Engineer: The target is a PRC-barrel domain-containing protein from Actinomycetota, possibly a single domain of it.

Target sequence: MSERSGVELLGLPVRLHGLQLGQPSDLLLDRETMRAVGIDVVCGDEAHRFLPFATAAISDDAITITSPLVLLEVDELAFYRSRSFTLRSLRGRPVERRGTRVGTLHDVVIAPDGELAAVLVERDGSTERVPFDGKLRFAPERRSAA

Starting minibinder: MREVDNYGYALIVHFAENNGKDERVKRVLRKWFFRFLRRMKRKGFSDEEILRILLSDVAELFGEDLEEYLELIKEFYLEVLEEFNEEEEEEER

The two are predicted to dock like this:
């Protein structure tokens, strides 16, 4: 797997043996490390379940899993949500570098091992890739997406 | 809304292939059956109609190697249905 944007990942169906079990609805990033920890998946019963990032095989056309049991139930998810940003909550935040605004967060770029390689920012109608480092900060969300 | 929930059917297949003995699968499938029952009852289906729909859908998954699996699935479903009806009665009190 090469690097992929968060939006690209959310467009891939979650499949078990070719059968679609659900569709990603959000990406979870650890608040401290900013690594991808998992994917919020909406299944056919409208329930949200959590797919740990390490259990997924990501290809050009699907996110493949080996068992329905790797999808964790929502009552098991609350712990992970409390420790994570969601991509939906991050999109639209001002991105700053050393106190200077770089642009508005549009998307993230995730390396194959789950590391945040870069962010995509919008500035003056253009989208630019900015490598992630310890100098980037995301301004607080104006209204909770909660 | 989907008419077919492939996640639930994957759970049912996994349950049957483990001869109904995997306790983690049973716990997860019980939760799925609860959601299924709530959804179907809100649409106005009776318990008899829901069972018929479930067994018809399940039969399509397994083809002709199926009778033992259908009995196993039906038995567990009916246990869950009884639990579901008891919990609904307690909540209405």
């Amino acid at each position: 797997m090469s690097e992929r944007s968060g939006v690209e990942l959310l467009g891939l169906p979650v499949r078990l043996h070719g059968l679609q079990l659900g569709q990603p609805s959000d990406l979870l990033l650890d608040r401290e490390t900013m690594r991808a920890v998992g994917i919020d998946v909406v299944c056919g019963d409208e329930a949200h379940r959590f797919l740990p990032f390490a259990t997924a095989a990501i290809s050009d056309d699907a996110i493949t899993i080996t068992s329905p049991l790797v999808l964790l139930e929502v009552d098991e998810l609350a712990f992970y949500r409390s420790r994570s940003f969601t991509l939906r909550s991050l999109r639209g935040r001002p991105v700053e570098r050393r106190g200077t605004r770089v642009g508005t967060l549009h998307d993230v770029v995730i390396a194959p091992d789950g590391e945040l390689a870069a962010v995509l920012v919008e500035r003056d109608g253009s989208t630019e890739r900015v490598p992630f480092d310890g100098k980037l900060r995301f301004a607080p969300e104006r209204r909770s997406a909660a | 809304m989907r008419e077919v929930d492939n996640y639930g059917y994957a759970l049912i297949v996994h349950f049957a292939e483990n001869n109904g003995k995997d306790e983690r699968v049973k716990r997860v499938l019980r939760k799925w059956f609860f959601r299924f029952l709530r959804r179907m009852k809100r649409k106005g289906f009776s318990d008899e109609e829901i069972l018929r729909i479930l067994l018809s859908d399940v039969a399509e998954l397994f083809g002709e190697d199926l009778e033992e699996y259908l009995e196993l699935i039906k038995e567990f479903y009916l246990e869950v249905l009884e639990e579901f009806n008891e919990e609904e009665e307690e909540e209405e009190r």

Analyst: Every structure and outcome here is computed rather than measured.

Engineer: Is changing the binder with M1T and R2K likely to strengthen binding?

Analyst: No, it is probably neutral. Neither loop position holds the target steadily, before or after. Binder D5 loses its backbone hydrogen bond to target D45 and its contact with G44, which binder V4 now touches. The starting design remains the reference.

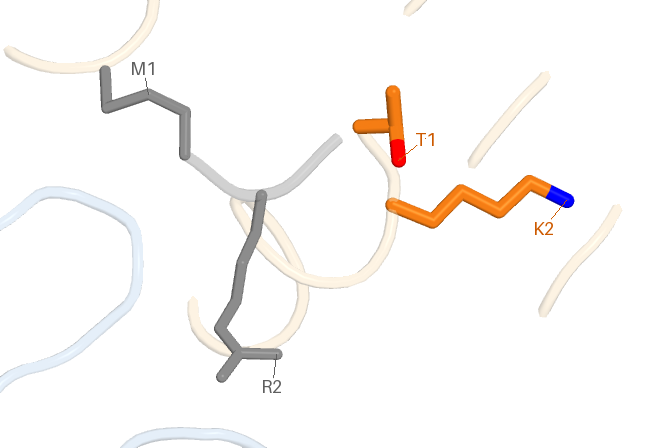
M1T and R2K, with no target residue near enough to draw; close-ups show old side chains in gray, new ones in orange and target residues in blue. Dashes in these pictures mark polar contacts in a single prediction; the text goes by what most predictions agree on, which may be fewer bonds.

Engineer: Does the M1Q, V28A variant retain less affinity than the reference?

Analyst: No, predicted affinity is about the same, so neither change is kept. Position 1 stays free. In helix 2, V28 rests against target L69, which the shorter alanine only grazes, suggesting that this contact has some slack.

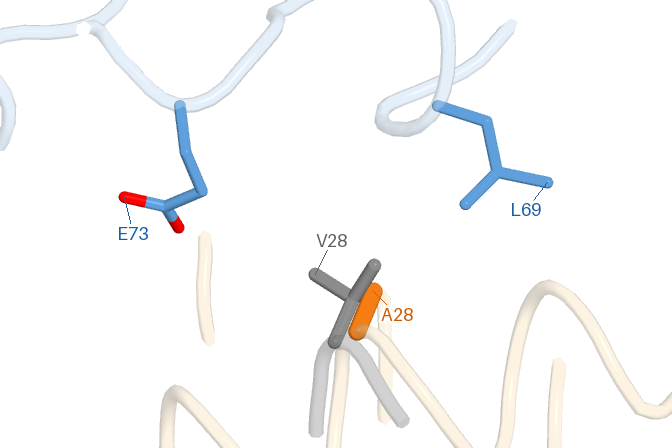
V28A beside target L69 and E73.

Engineer: Could D5Q with R39A weaken the interaction?

Analyst: Yes, it likely weakens it greatly. Binder D5 lies against target G44 and D45, and R39 in helix 2 also meets D45. Removing a positive charge beside that acid may hurt, but the variant has no reliable placement, and either change could be responsible.

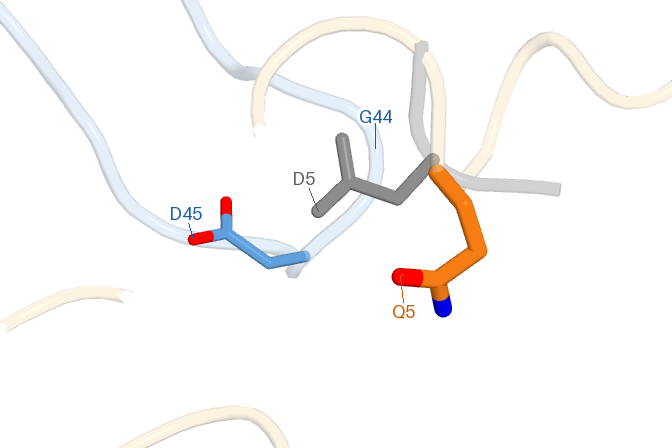
D5Q with target G44 and D45.

Engineer: Do K31H and W32K leave binding intact?

Analyst: No, predicted binding is badly impaired. In helix 2, K31 touches target E73 and W32 touches D45. Histidine is shorter than lysine and mostly uncharged, while lysine lacks tryptophan's broad ring. Either loss could matter, but the new arrangement is too uncertain to tell.

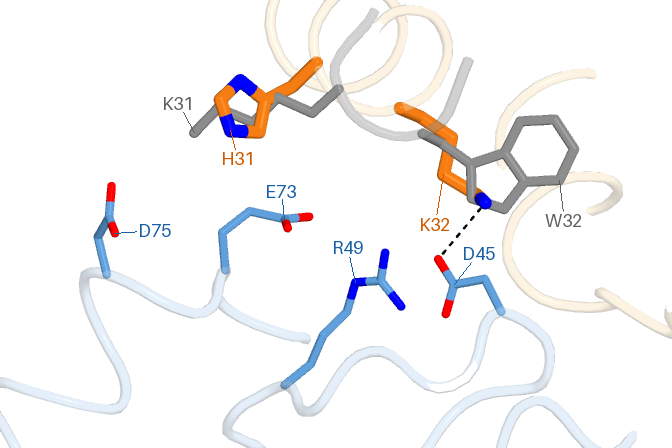
K31H and W32K near target D45, R49, E73 and D75.

Engineer: Is binding preserved, improved or reduced following D5Q and R35N?

Analyst: Reduced, in the prediction. Binder R35 packs on target A47 and forms a salt bridge with E73, despite the positive R49 nearby. The short, neutral asparagine keeps no steady contact, nor does Q5, and binder N6 and Y7 slip off target L21. The lost charge pair is one plausible cause.

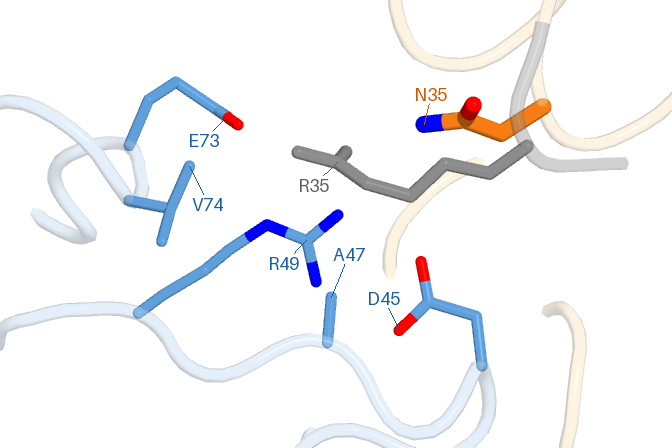
R35N near target D45, A47, R49 and E73.

Engineer: Will D5Y and L11Y let the binder engage the target more strongly?

Analyst: No, far less strongly, the model suggests, and no dependable complex emerges. L11 in helix 1 sits against target P68, and D5 against G44 and D45. A bulky ring might crowd either site.

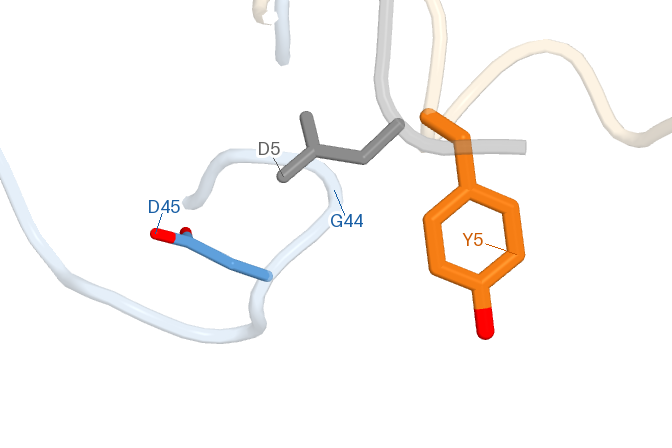
D5Y beside target G44 and D45.

Engineer: Are N6W and W32R likely to strengthen binding?

Analyst: No, they probably weaken it severely, leaving the binder's position unclear. N6 in helix 1 nestles against target L19 and L21 and hydrogen-bonds to the backbone of Q20, a fit tryptophan may be too large to copy. The ring against target D45 also goes, so the blame cannot be assigned.

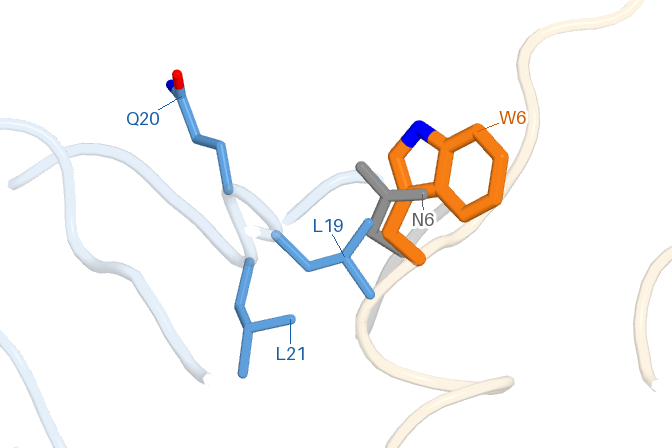
N6W with target L19, Q20 and L21.

Engineer: Does the N6K, Y7E variant retain less affinity than the reference?

Analyst: Yes, much less is expected, and its docking is unresolved. Binder Y7 lies among target L21, C43, R49, P68 and L71. Together with the change at N6, this puts charges against a largely hydrophobic patch, where shedding their water would presumably be costly.

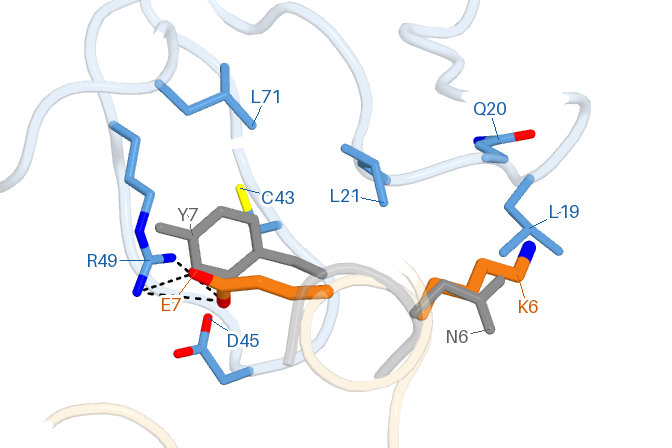
N6K and Y7E near target L19, Q20, L21, C43, R49 and L71.

Engineer: Could N18K weaken the interaction?

Analyst: Unlikely; it should strengthen it, and this variant becomes the reference. Neither side chain at this helix 1 position touches the target steadily. Target L21 now meets binder A10 instead of Y7, but the contacts do not explain the gain.

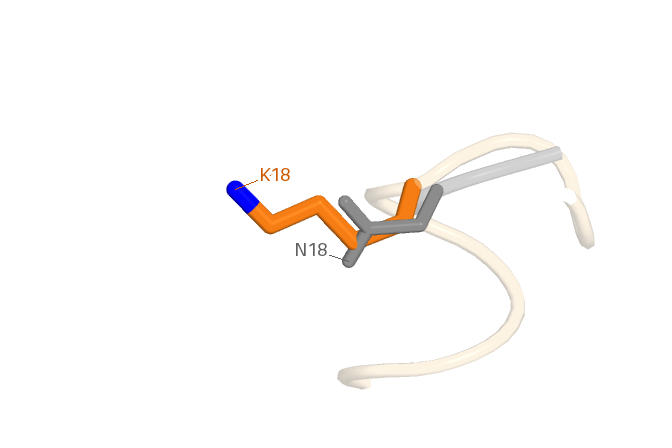
N18K, with no target residue close enough to draw.

Engineer: Does A10Y leave binding intact?

Analyst: No, it sharply impairs modelled binding. Binder A10 fits against target L21 and P68. Tyrosine keeps P68 and reaches L16, H17 and L19, but loses L21. A small side chain may be what lets helix 1 sit properly, however much surface a larger one touches.

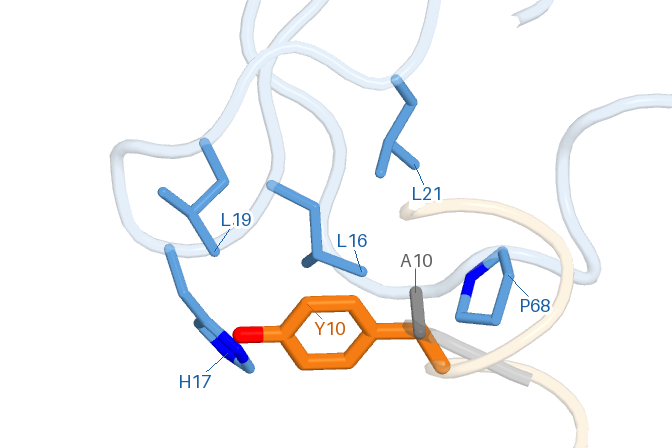
A10Y among target L16, H17, L19, L21 and P68.

Engineer: Is binding preserved, improved or reduced following N6S and Y7F?

Analyst: Greatly reduced, by prediction. Serine keeps target L19 but loses L21 and the bond to the Q20 backbone. Phenylalanine retains much of tyrosine's packing, trading target C43 for L21, but lacks the hydroxyl that bonds to E73 in this reference. Either missing hydrogen bond could matter.

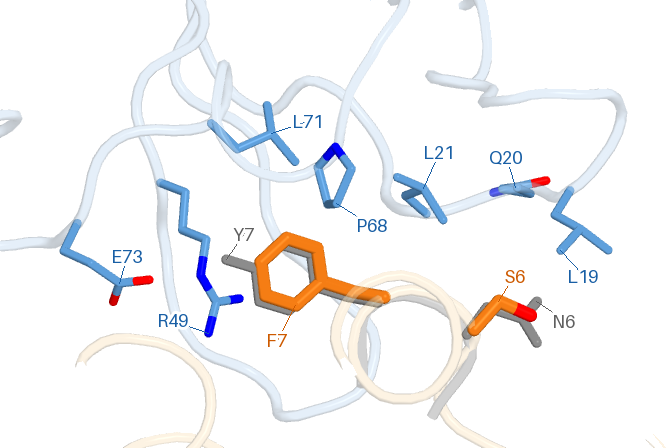
N6S and Y7F near target L19, Q20, L21, R49, P68, L71 and E73.

Engineer: Will N19G and V25A let the binder engage the target more strongly?

Analyst: Yes, more strongly in the model, and both join the reference. Binder position 19, in a loop, stays clear of the target, while alanine at 25 still touches target L69. Binder K31 gains a salt bridge to target D75 and Y9 reaches L19, though L11 leaves P68. A more flexible turn or a smaller side chain might let the helices settle differently.

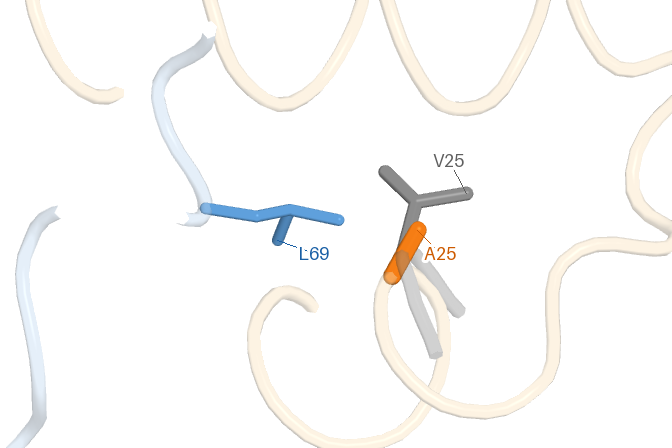
V25A beside target L69.

Engineer: Are D5R and R24M likely to strengthen binding?

Analyst: No, they probably weaken it a great deal. Arginine at 5 might seem suited to target D45, yet it makes no steady contact. At 24, in helix 2, methionine keeps the packing on target L69 but cannot replace arginine's hydrogen bond to that backbone. Binder K31 also loses its bridge to D75.

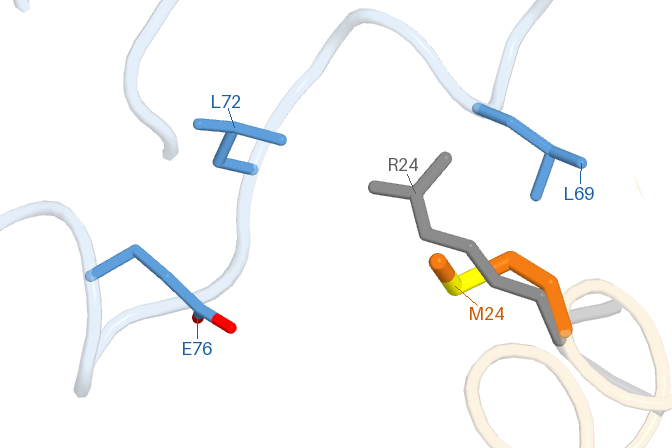
R24M near target L69, L72 and E76.

Engineer: Does the H14E, K31R variant retain less affinity than the reference?

Analyst: No, it is predicted to hold more, and becomes the reference. In helix 1, E14 keeps histidine's contacts with target P68 and L69 and adds a hydrogen bond to S67. R31 preserves lysine's contact with target E73 and bridge to D75. Binder L11 returns to P68, while R35 loses its bridge to E73. The new hydrogen bond may help, though the changes are not tested separately.

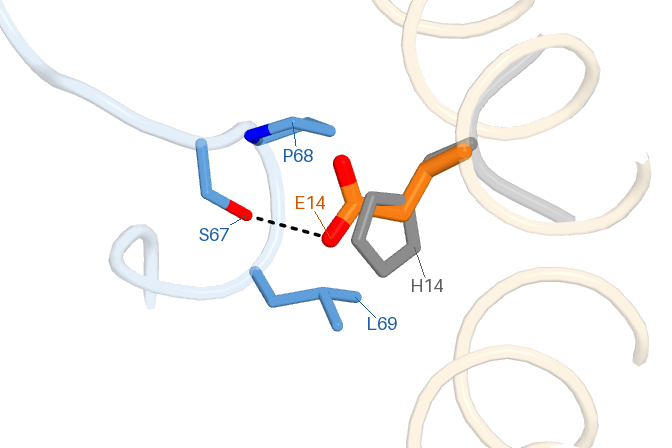
H14E with target S67, P68 and L69.

Engineer: Could M1Q with Y9F weaken the interaction?

Analyst: Unlikely; it should stay similar, and the reference stands. Position 1 remains free, and F9 in helix 1 merely brushes target L19, so tyrosine's hydroxyl seems dispensable there. Binder D5 gains hydrogen bonds to the backbone of target G44 and D45 without evident benefit.

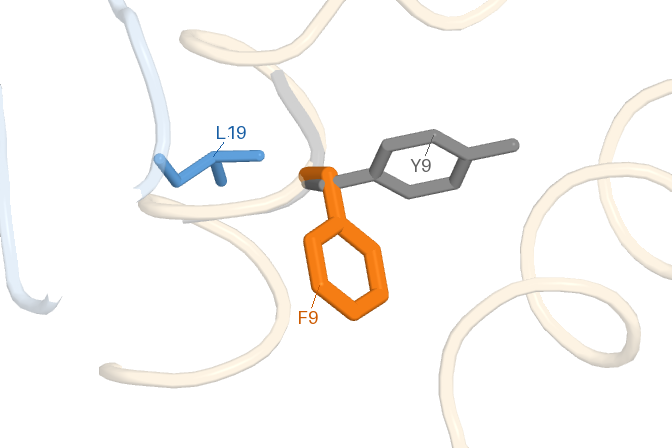
Y9F beside target L19.

Engineer: Does Y7W leave binding intact?

Analyst: No, computed binding falls steeply. Tryptophan keeps tyrosine's packing partners and adds target L21, but swaps a hydrogen bond to R49 for one to the P68 backbone. Binder A10 loses L21, and E14 its packing on P68 and L69. The larger ring may shift helix 1 out of place.

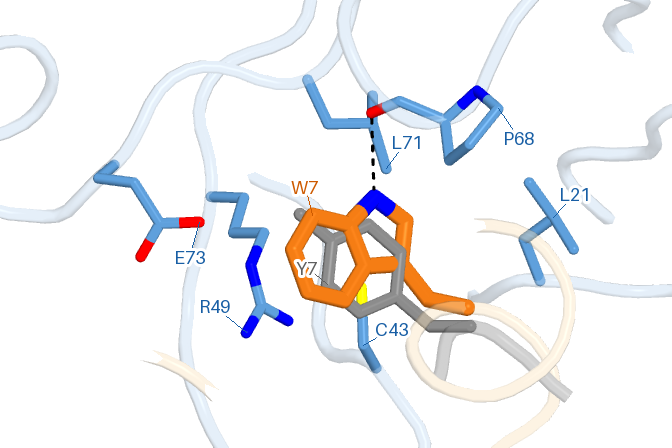
Y7W among target L21, C43, R49, P68, L71 and E73.

Engineer: Is binding preserved, improved or reduced following D5G and A10I?

Analyst: Heavily reduced, the prediction says. Glycine gives up target G44 and D45. Isoleucine adds target L16 and L19 to alanine's contacts, but binder N6 loses L21 and Y7 loses P68. That fits crowding at position 10, as with tyrosine, although D5G may contribute.

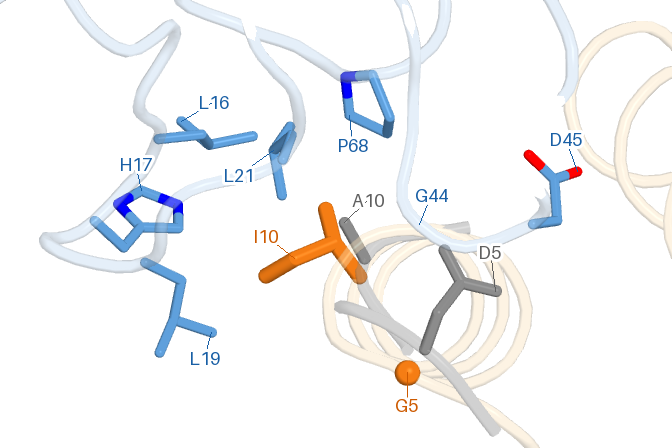
D5G and A10I near target L16, L19, L21, G44, D45 and P68.

Engineer: Will I12M and V13A let the binder engage the target more strongly?

Analyst: No, about as strongly in the model, so neither is kept. These helix 1 positions have no steady hold on the target with either set of side chains, which may explain the tolerance.

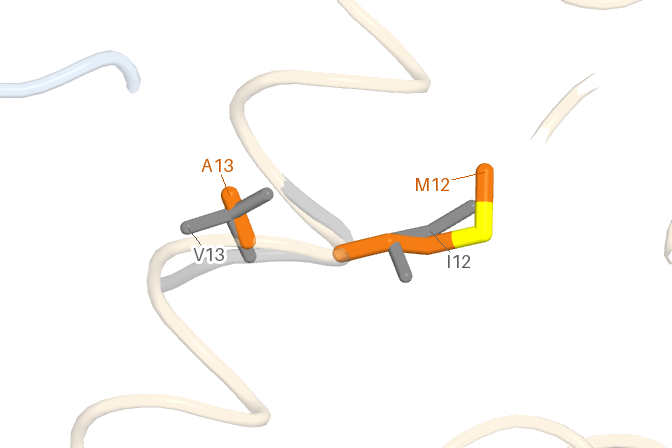
I12M and V13A, with no target residue close enough to draw.

Engineer: Which design is best overall?

Analyst: The one carrying H14E, N18K, N19G, V25A and K31R. It is predicted to bind far better than the start, with a confidently modelled interface.

Final sequence: MREVDNYGYALIVEFAEKGGKDERAKRVLRRWFFRFLRRMKRKGFSDEEILRILLSDVAELFGEDLEEYLELIKEFYLEVLEEFNEEEEEEER

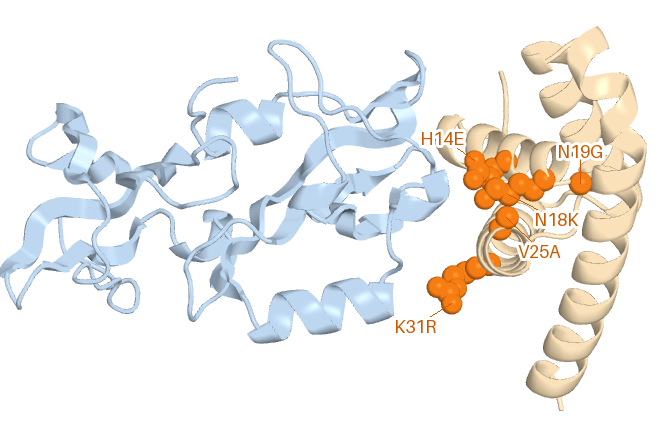
The final complex, with the target pale blue, the binder pale orange and side chains that differ from the start as orange spheres.

Engineer: What does this target want from a binder?

Analyst: The predictions favor a close fit of helix 1 against target L19, L21, C43, P68 and L71. That means tyrosine at binder position 7, packing and hydrogen-bonding, and a small alanine at 10. Enlarging either alone is strongly disfavored. Around them, the best design has N6 bonding to the target's Q20 backbone, L11 on P68 and E14 bonding to S67.

In helix 2, they favor R24 bonding to the target's L69 backbone, modest hydrophobic side chains near L69, and positive charges at 31 and 35 facing target D75 and D45. Binder D5 and W32 are safest left alone, since every variant replacing them fares worse, though always alongside another change. Avoid extra bulk or charge against the hydrophobic patch, and avoid stripping out hydrogen-bonding groups there, since touching more of the target does not by itself improve predicted binding.